# Minibinder variants against the APP1 phosphatase domain

An arginine on a target loop is the landmark of this site: in the starting complex it pairs with binder aspartates and hydrogen-bonds to the binder backbone. The target is a Mucorales protein containing a phosphatidate phosphatase APP1 catalytic domain, and the binder is a 63-residue minibinder. All structures and outcomes here are computed, and none is confirmed by experiment.

Target sequence: MILQNTFFRKAKEIPGMSSVYQAWSAEGVKFHYVSNSPWQVYPALQEFLKDNSFPEGSIHLRMVSTQSLILGKPGKHKWDSITTILEDFPKRKFILIGDSGEIDPEIFARIYQRYPDQVVKIFIHDVTSKRAKHADRQAASRTDSFYDGIKKMIAGELTSSSSSSSNGGPKRVNTSSEKAMDAMLTPEVPDNQQQVMDPTVPLKTKLEQFEQRMQRVSAGMRYGVFTVFSTATQLLHDPEVAEELYMAKGNLE

Starting binder: MYVLVETYSGDKFVREIPDTDEALEKLKKDLIDTMKDLKIITKEEYEAQLAKYDSSPIVINSL

Co-folded model of the target and the binder:
Amino acid sequence: MILQNTFFRKAKEIPGMSSVYQAWSAEGVKFHYVSNSPWQVYPALQEFLKDNSFPEGSIHLRMVSTQSLILGKPGKHKWDSITTILEDFPKRKFILIGDSGEIDPEIFARIYQRYPDQVVKIFIHDVTSKRAKHADRQAASRTDSFYDGIKKMIAGELTSSSSSSSNGGPKRVNTSSEKAMDAMLTPEVPDNQQQVMDPTVPLKTKLEQFEQRMQRVSAGMRYGVFTVFSTATQLLHDPEVAEELYMAKGNLE
Amino acid sequence: MYVLVETYSGDKFVREIPDTDEALEKLKKDLIDTMKDLKIITKEEYEAQLAKYDSSPIVINSL
């Protein structure tokens, strides 16, 4: 009956989200829920929203059709659904909410580029940083083996020679300004490939990889649009949302 | 032809589509998850709906 608990388990990691949404609903905000899940999940998703006091809203699920033979473009359904909603309400302002465990940041950045006047806020729930910090501590603990104290003493003497690092070392930064958003509709994996091949470049921590991902996807956005959040109160107190609610309630005329 | 769609969230929007049975059936299939009601309307009703001002924000929650 409730096979969807795993499907919505991430939402349970943020106490108070339904209260924030209800406060917004009382201000006139309307809700659309978009998921890659097939349409068969509709009754369970609707029950979950109701049982957890999320506002009633339109639910956009993947159609079971010949399009289900489209092999695994993971962003296509979400892109198609969200852009259709934006085009159906061309005068409305949109708040996009997703999480860092999906390709939502990359999809939302692409949507912002195409509809910059309609997308006034992007919130990304951080489901990554705690796991990344934990993994980085475990890796540091292993690399902080019996040699680390010795390396600190030796590193002060060995790193005084700058000529060894200038010898064609791989400090060159490649393609930091590309349009990565066009490629983000493909399956997403952590970016570790450059770190594995060059032992003279320090490995990026998993936390650094996440931070760089968020910086990359937000780079083209107007100040204040993109927020990574961990708590529901960060949404409730967001100044960009507050401005839009204020504008919606009363014209400044 | 012009159509008025009411969503399960209570929002209403309008579209202009080709005046064919194929276009109408395609629209109904595309909207089957979101459409509470669909009505064929006049051009005057279409323009009246576009003229309505609703500044309320919309949240899209990607799950």

The binder's tail, P57 to L63, runs between target segments K30–V34 and K93–I97 and pairs with both through backbone hydrogen bonds. Binder D11 and D54 form the salt bridges to the target arginine, R92, while binder R15 pairs with target D88. Every mutation is in the binder, and each mutant is compared with the baseline, the best design up to that point.

1. When I58E is introduced, the predicted complex is weaker. Binder I58 rests against target K30, H32, F89, R92 and F94, whereas the glutamate mutant cannot be placed reliably. A charge probably fits poorly beside the phenylalanines. The starting design remains the baseline.

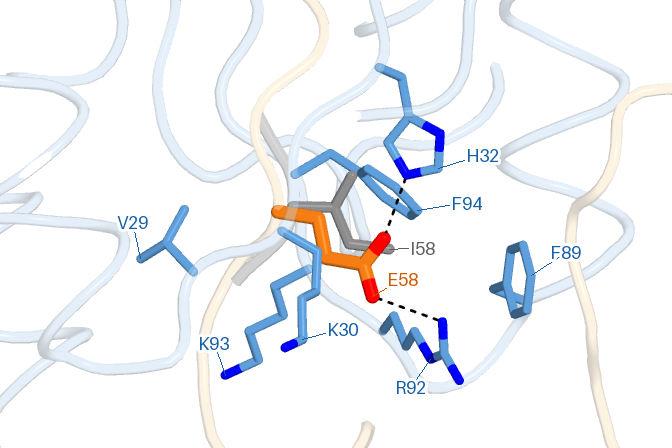
I58E is shown with the old side chain in gray, the new one in orange, and target residues including F89, R92 and F94 in blue. The close-ups each come from a single predicted structure, whose polar contacts are dashed; the description keeps to bonds found in a majority of the models.

2. T34Y with V59A vs. the baseline: far stronger predicted binding. Binder T34 touches only target H60, but tyrosine also reaches H32, I85 and D88 and hydrogen-bonds to D88. Binder A59 keeps the strand pairing and its contacts with target W24 and F31, giving up V29, I95 and I97. The tyrosine's reach is a plausible cause, though this mutant does not separate the mutations. Both are carried forward.

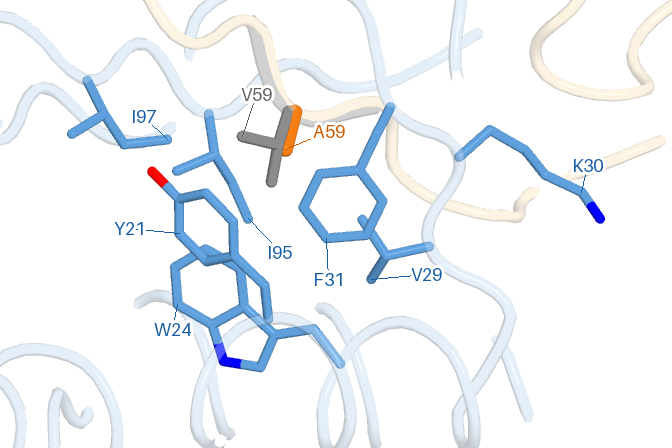
V59A is shown with target W24, V29, F31, I95 and I97.

3. Y34I, compared with the baseline, is predicted to reduce affinity sharply. Isoleucine in this loop meets only target S58 and H60, losing H32, I85 and the hydrogen bond to D88. This suggests that the site favors the long ring and hydroxyl of tyrosine over a short, branched side chain. Binder Y34 stays.

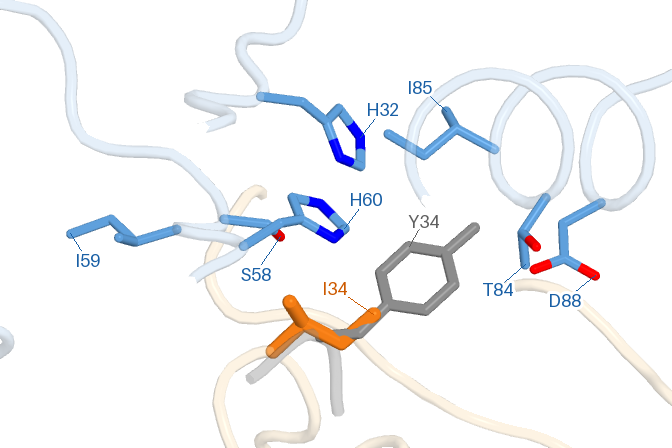
Y34I is shown with target H32, S58, H60, I85 and D88.

4. When S9A and S56R are introduced, the modelled complex is tighter. Binder A9 still lies against target H32, without the serine's hydrogen bond. Binder R56 keeps a backbone hydrogen bond to target R92 and adds contact with G28, but brings positive charge near K30 and R92. Binder T7 also gains contact with target H32 and F89. These mixed changes offer no clear explanation, and both mutations join the baseline.

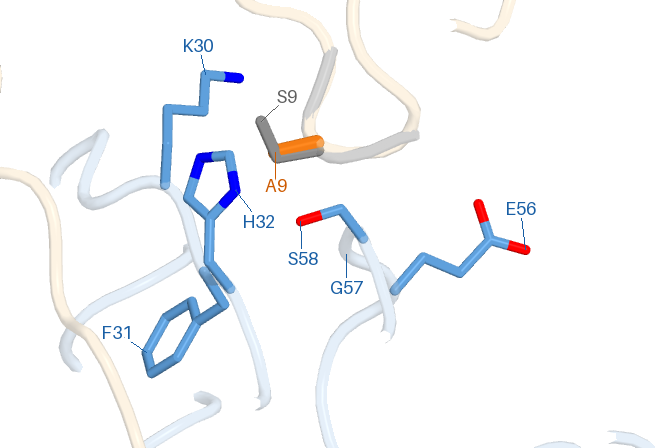
S9A is shown with target H32, G57 and S58.

5. D11I with Y53N vs. the baseline: far weaker computed binding. Binder I11 still contacts target K30 and F89 but cannot form the salt bridge to R92. Binder Y53 has no steady partner, and asparagine only grazes target N251. The lost charge pair may contribute, although its effect is not isolated. Neither mutation is kept.

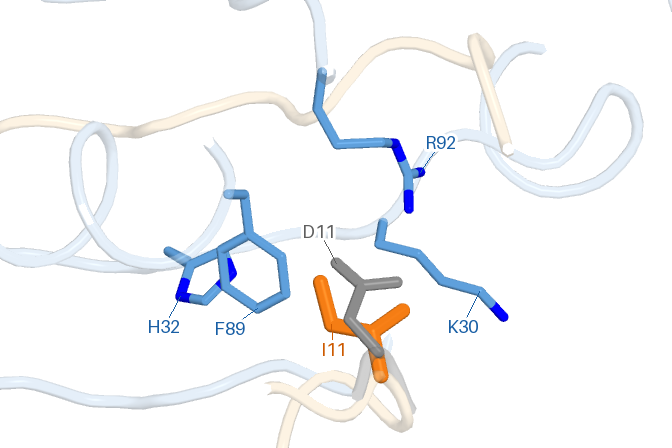
D11I is shown with target K30, H32, F89 and R92.

6. K12Y is predicted to preserve the baseline's affinity. Lysine and tyrosine alike only brush target F89 from this strand position, so the ring apparently has little to engage. The baseline keeps K12.

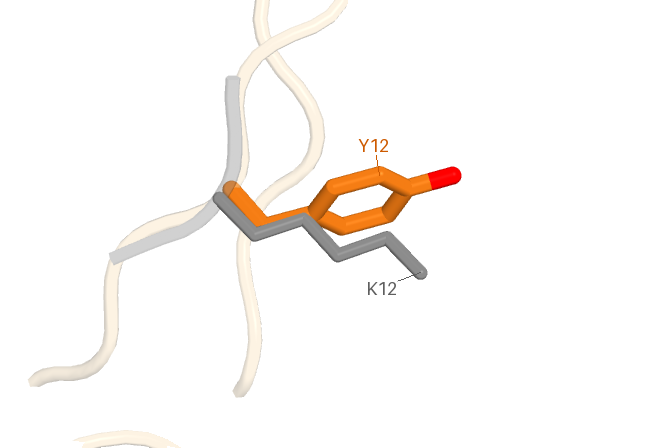
K12Y is shown, with no target residue near enough to draw.

7. When P57I is introduced, the predicted complex is about as tight as before. At the entrance to the tail strand, isoleucine keeps the backbone pairing with target K30 and the contacts with V29, E244 and L245, and adds K93 and I95. Binder A59 meanwhile loses touch with target W24. The extra packing brings no evident benefit, and the baseline retains P57.

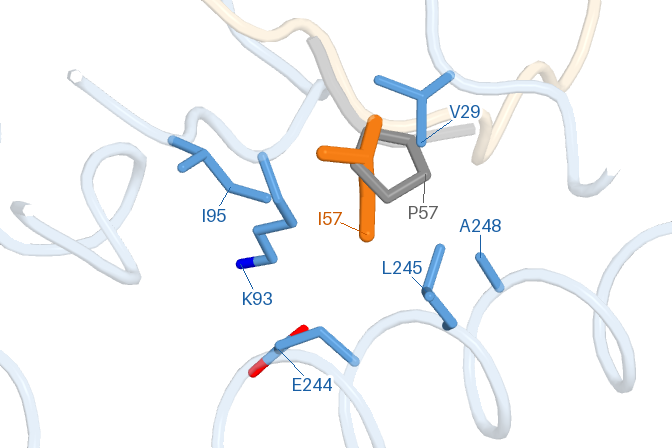
P57I is shown with target V29, K93, I95, E244 and L245.

8. R56P with I60R vs. the baseline: far weaker predicted binding. The mutant has no reliable placement, so only the old contacts can guide interpretation. Binder I60 sits among target I82, I85, F94 and L96, a hydrophobic pocket likely to resist arginine's charge. Proline could also distort the binder loop that hydrogen-bonds to target R92. Both mutations are dropped.

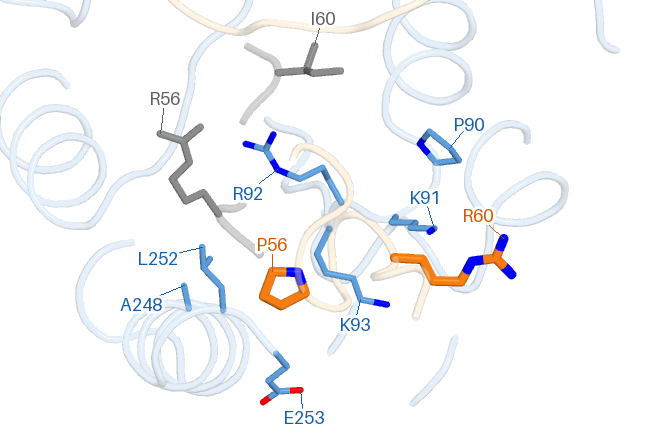
I60R and R56P are laid onto the earlier design's pose, with target residues including K91, R92, K93 and A248.

9. Y53H with I60F, compared with the baseline, is expected to reduce affinity greatly. Binder F60 keeps the strand pairing and contact with target I82 and I85, but trades F94 and L96 for H32, V34 and S81. Binder H53 merely skims target E253. The phenyl ring may be too bulky for the isoleucine's pocket, though the histidine could share responsibility. The baseline is unchanged.

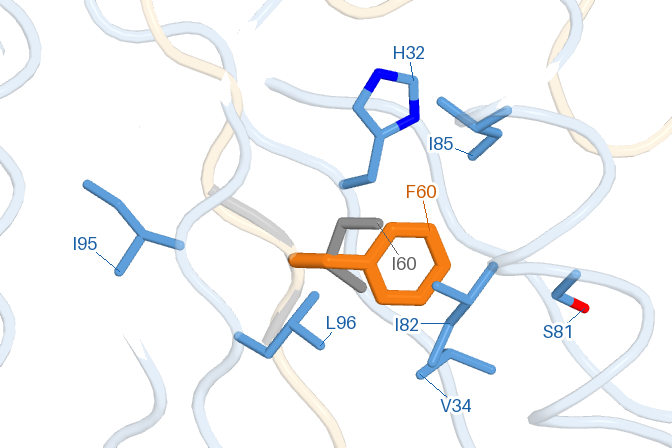
I60F is shown with target H32, V34, S81, I82, I85 and L96.

10. When L50V and L63K are introduced, modelled binding is essentially no different. The binder's helical position 50 keeps its backbone hydrogen bond to target K91. The terminal lysine gives up leucine's contacts with target F7 and L45, touches G98, and shifts a backbone hydrogen bond from K78 to S35. Pairing with target V34 survives, which may explain the tolerance. Neither mutation is adopted.

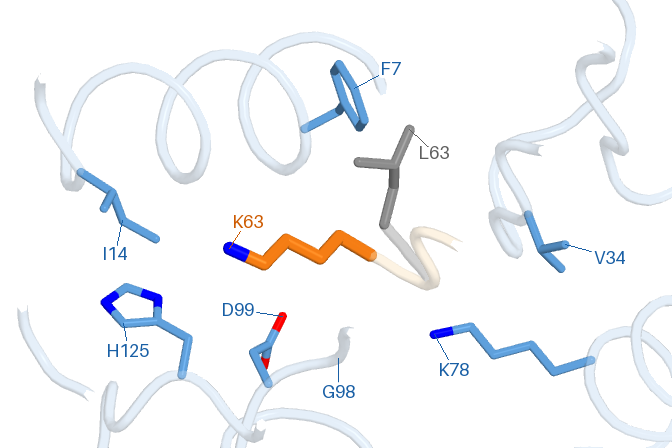
L63K is shown with target F7, V34, K78 and G98.

11. K12E vs. the baseline: equivalent predicted affinity. Glutamate makes the same glancing contact with target F89 as lysine. Tolerance of both a ring and a reversed charge suggests a peripheral position, and binder K12 remains.

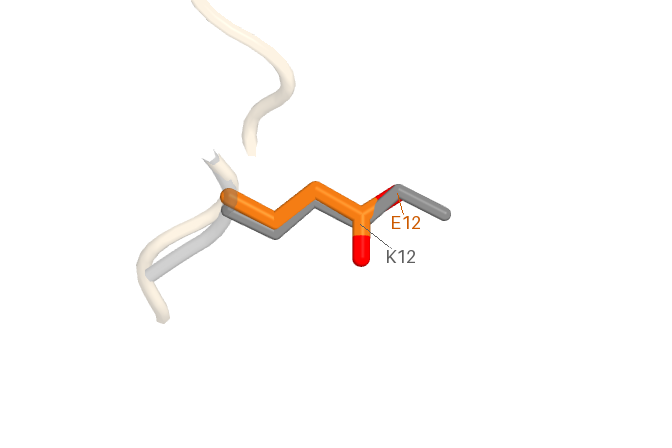
K12E is shown, with no target residue within drawing range.

12. D11L with I58L, compared with the baseline, is predicted to lower affinity by a large margin. Binder L11 loses the salt bridge to target R92. Binder L58 keeps the strand pairing and contact with target F89, R92 and F94, adding K30, while binder T7 and A9 lose contact with target H32. As in mutant 5, a hydrophobic replacement for D11 accompanies a large drop, but leucine's different branching at 58 may also matter. Neither is kept.

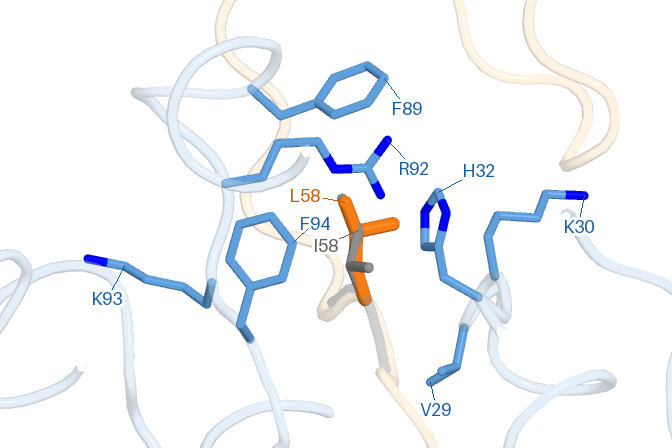
I58L is shown with target K30, F89, R92 and F94.

13. When Y8F and L63F are introduced, the computed complex is about equally tight. Binder F8 still lies against target S58, and binder F63 adds target V34 and S35 to its packing with F7 and L45. The salt bridge from binder D11 to target R92 disappears here, so its loss alone may not explain mutants 5 and 12. The baseline stands.

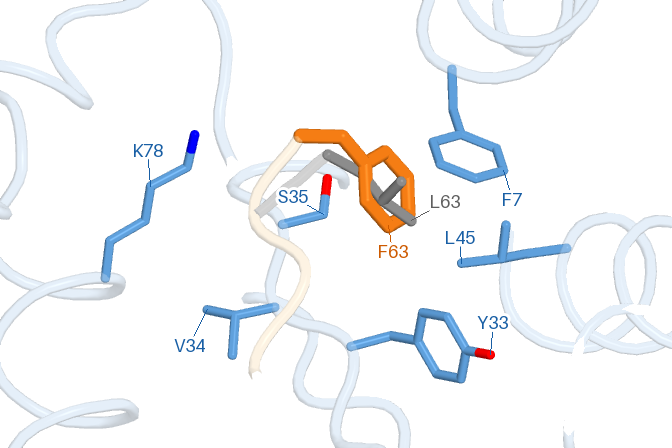
L63F is shown with target F7, V34, S35 and L45.

14. R15T with L50M vs. the baseline: weaker predicted binding. Threonine loses the arginine's salt bridge to target D88 and finds no steady replacement. Binder M50 scarcely reaches target K91, and the backbone hydrogen bond there is gone. Removing a positive charge beside the target aspartate is a plausible cost, but the effects are not separated. Both mutations are discarded.

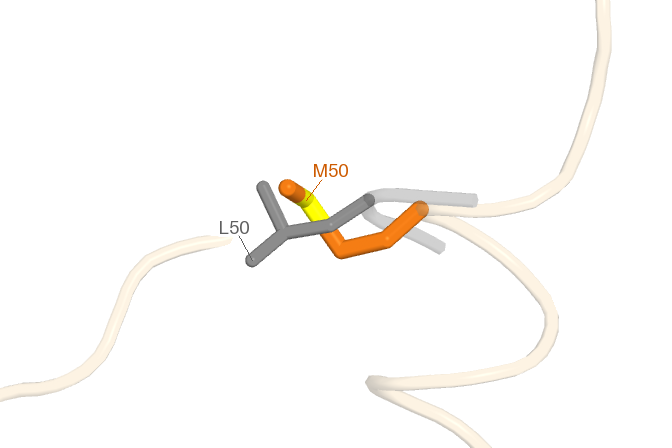
L50M is shown, with no target residue close enough to include.

15. D33G, compared with the baseline, is predicted to enhance affinity. The aspartate in this binder loop leans on target W39, whereas glycine makes a backbone-to-backbone hydrogen bond with target I59. Glycine's flexibility probably lets the main chain turn toward that strand. The mutation enters the baseline.

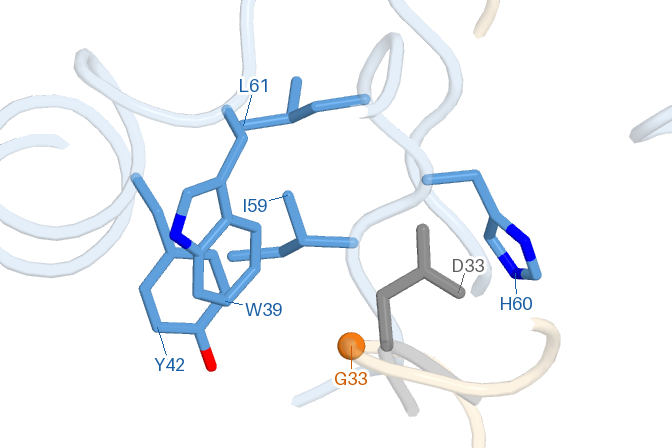
D33G is shown with target W39, Y42, I59 and H60.

16. When A9I and R15Q are introduced, the predicted complex is much weaker. Binder I9 leaves target H32 for K30, E56 and G57, and binder Q15 replaces the salt bridge to target D88 with a hydrogen bond. Binder Y34 also loses its contact with target I85 and its hydrogen bond to D88. Added bulk, lost charge or both may unsettle this patch, and neither mutation is retained.

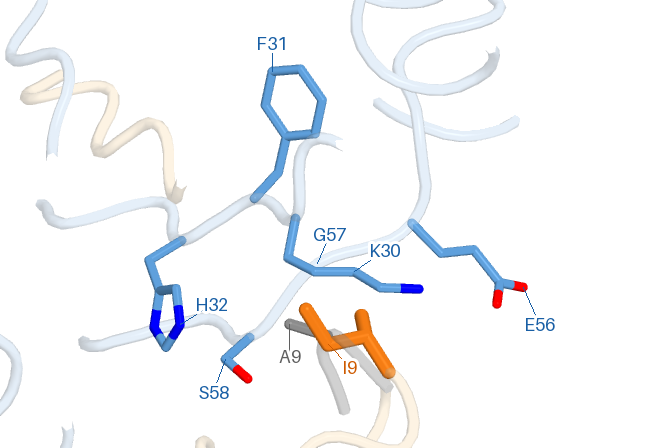
A9I is shown with target K30, H32, E56 and G57.

17. L50Y vs. the baseline: about equal computed affinity. Binder L50 now only grazes target K91, and the tyrosine mutant restores the backbone hydrogen bond to it. That bond apparently adds little, and leucine stays.

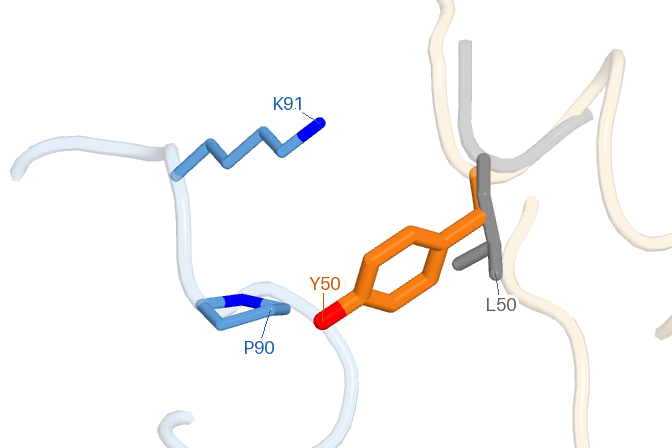
L50Y is shown with target P90 and K91.

The best design overall is mutant 15, carrying S9A, D33G, T34Y, S56R and V59A. Its interface is modelled with confidence, and its predicted binding is far stronger than that of the starting design.

Final binder: MYVLVETYAGDKFVREIPDTDEALEKLKKDLIGYMKDLKIITKEEYEAQLAKYDSRPIAINSL

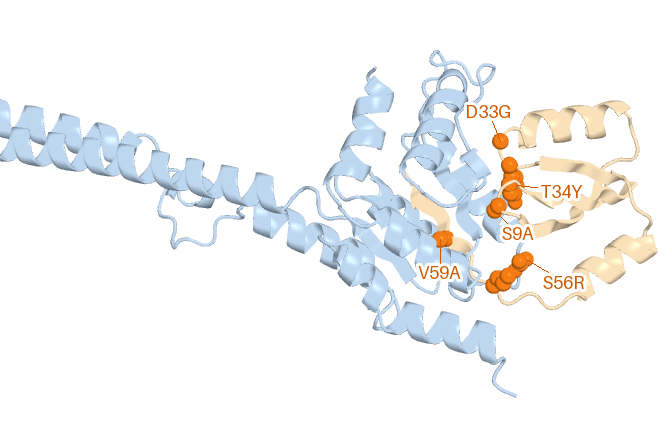
The whole final complex is shown with the target in pale blue, the binder in pale orange, and side chains that differ from the start as orange spheres.

The predictions favor a binder tail paired with both flanking target strands, with isoleucine at 58 against target F89 and F94 and isoleucine at 60 among target I82, I85, F94 and L96. In the binder's middle loop they favor glycine at 33 for backbone bonding, and tyrosine at 34 to span target H32, H60, I85 and D88. Paired mutations give less direct support for a small residue at binder position 9, aspartate at 11 facing target R92, and arginine at 15 facing target D88. Binder R56 and A59 are compatible with good predicted binding, while positions 8, 12, 57 and 63 tolerate the replacements tried, and 50 accepts valine or tyrosine. The predictions argue against glutamate at 58 and isoleucine at 34 and, more tentatively, against charge or bulk at 60, leucine at 58, bulk at 9, and removing the charge at 11 or 15.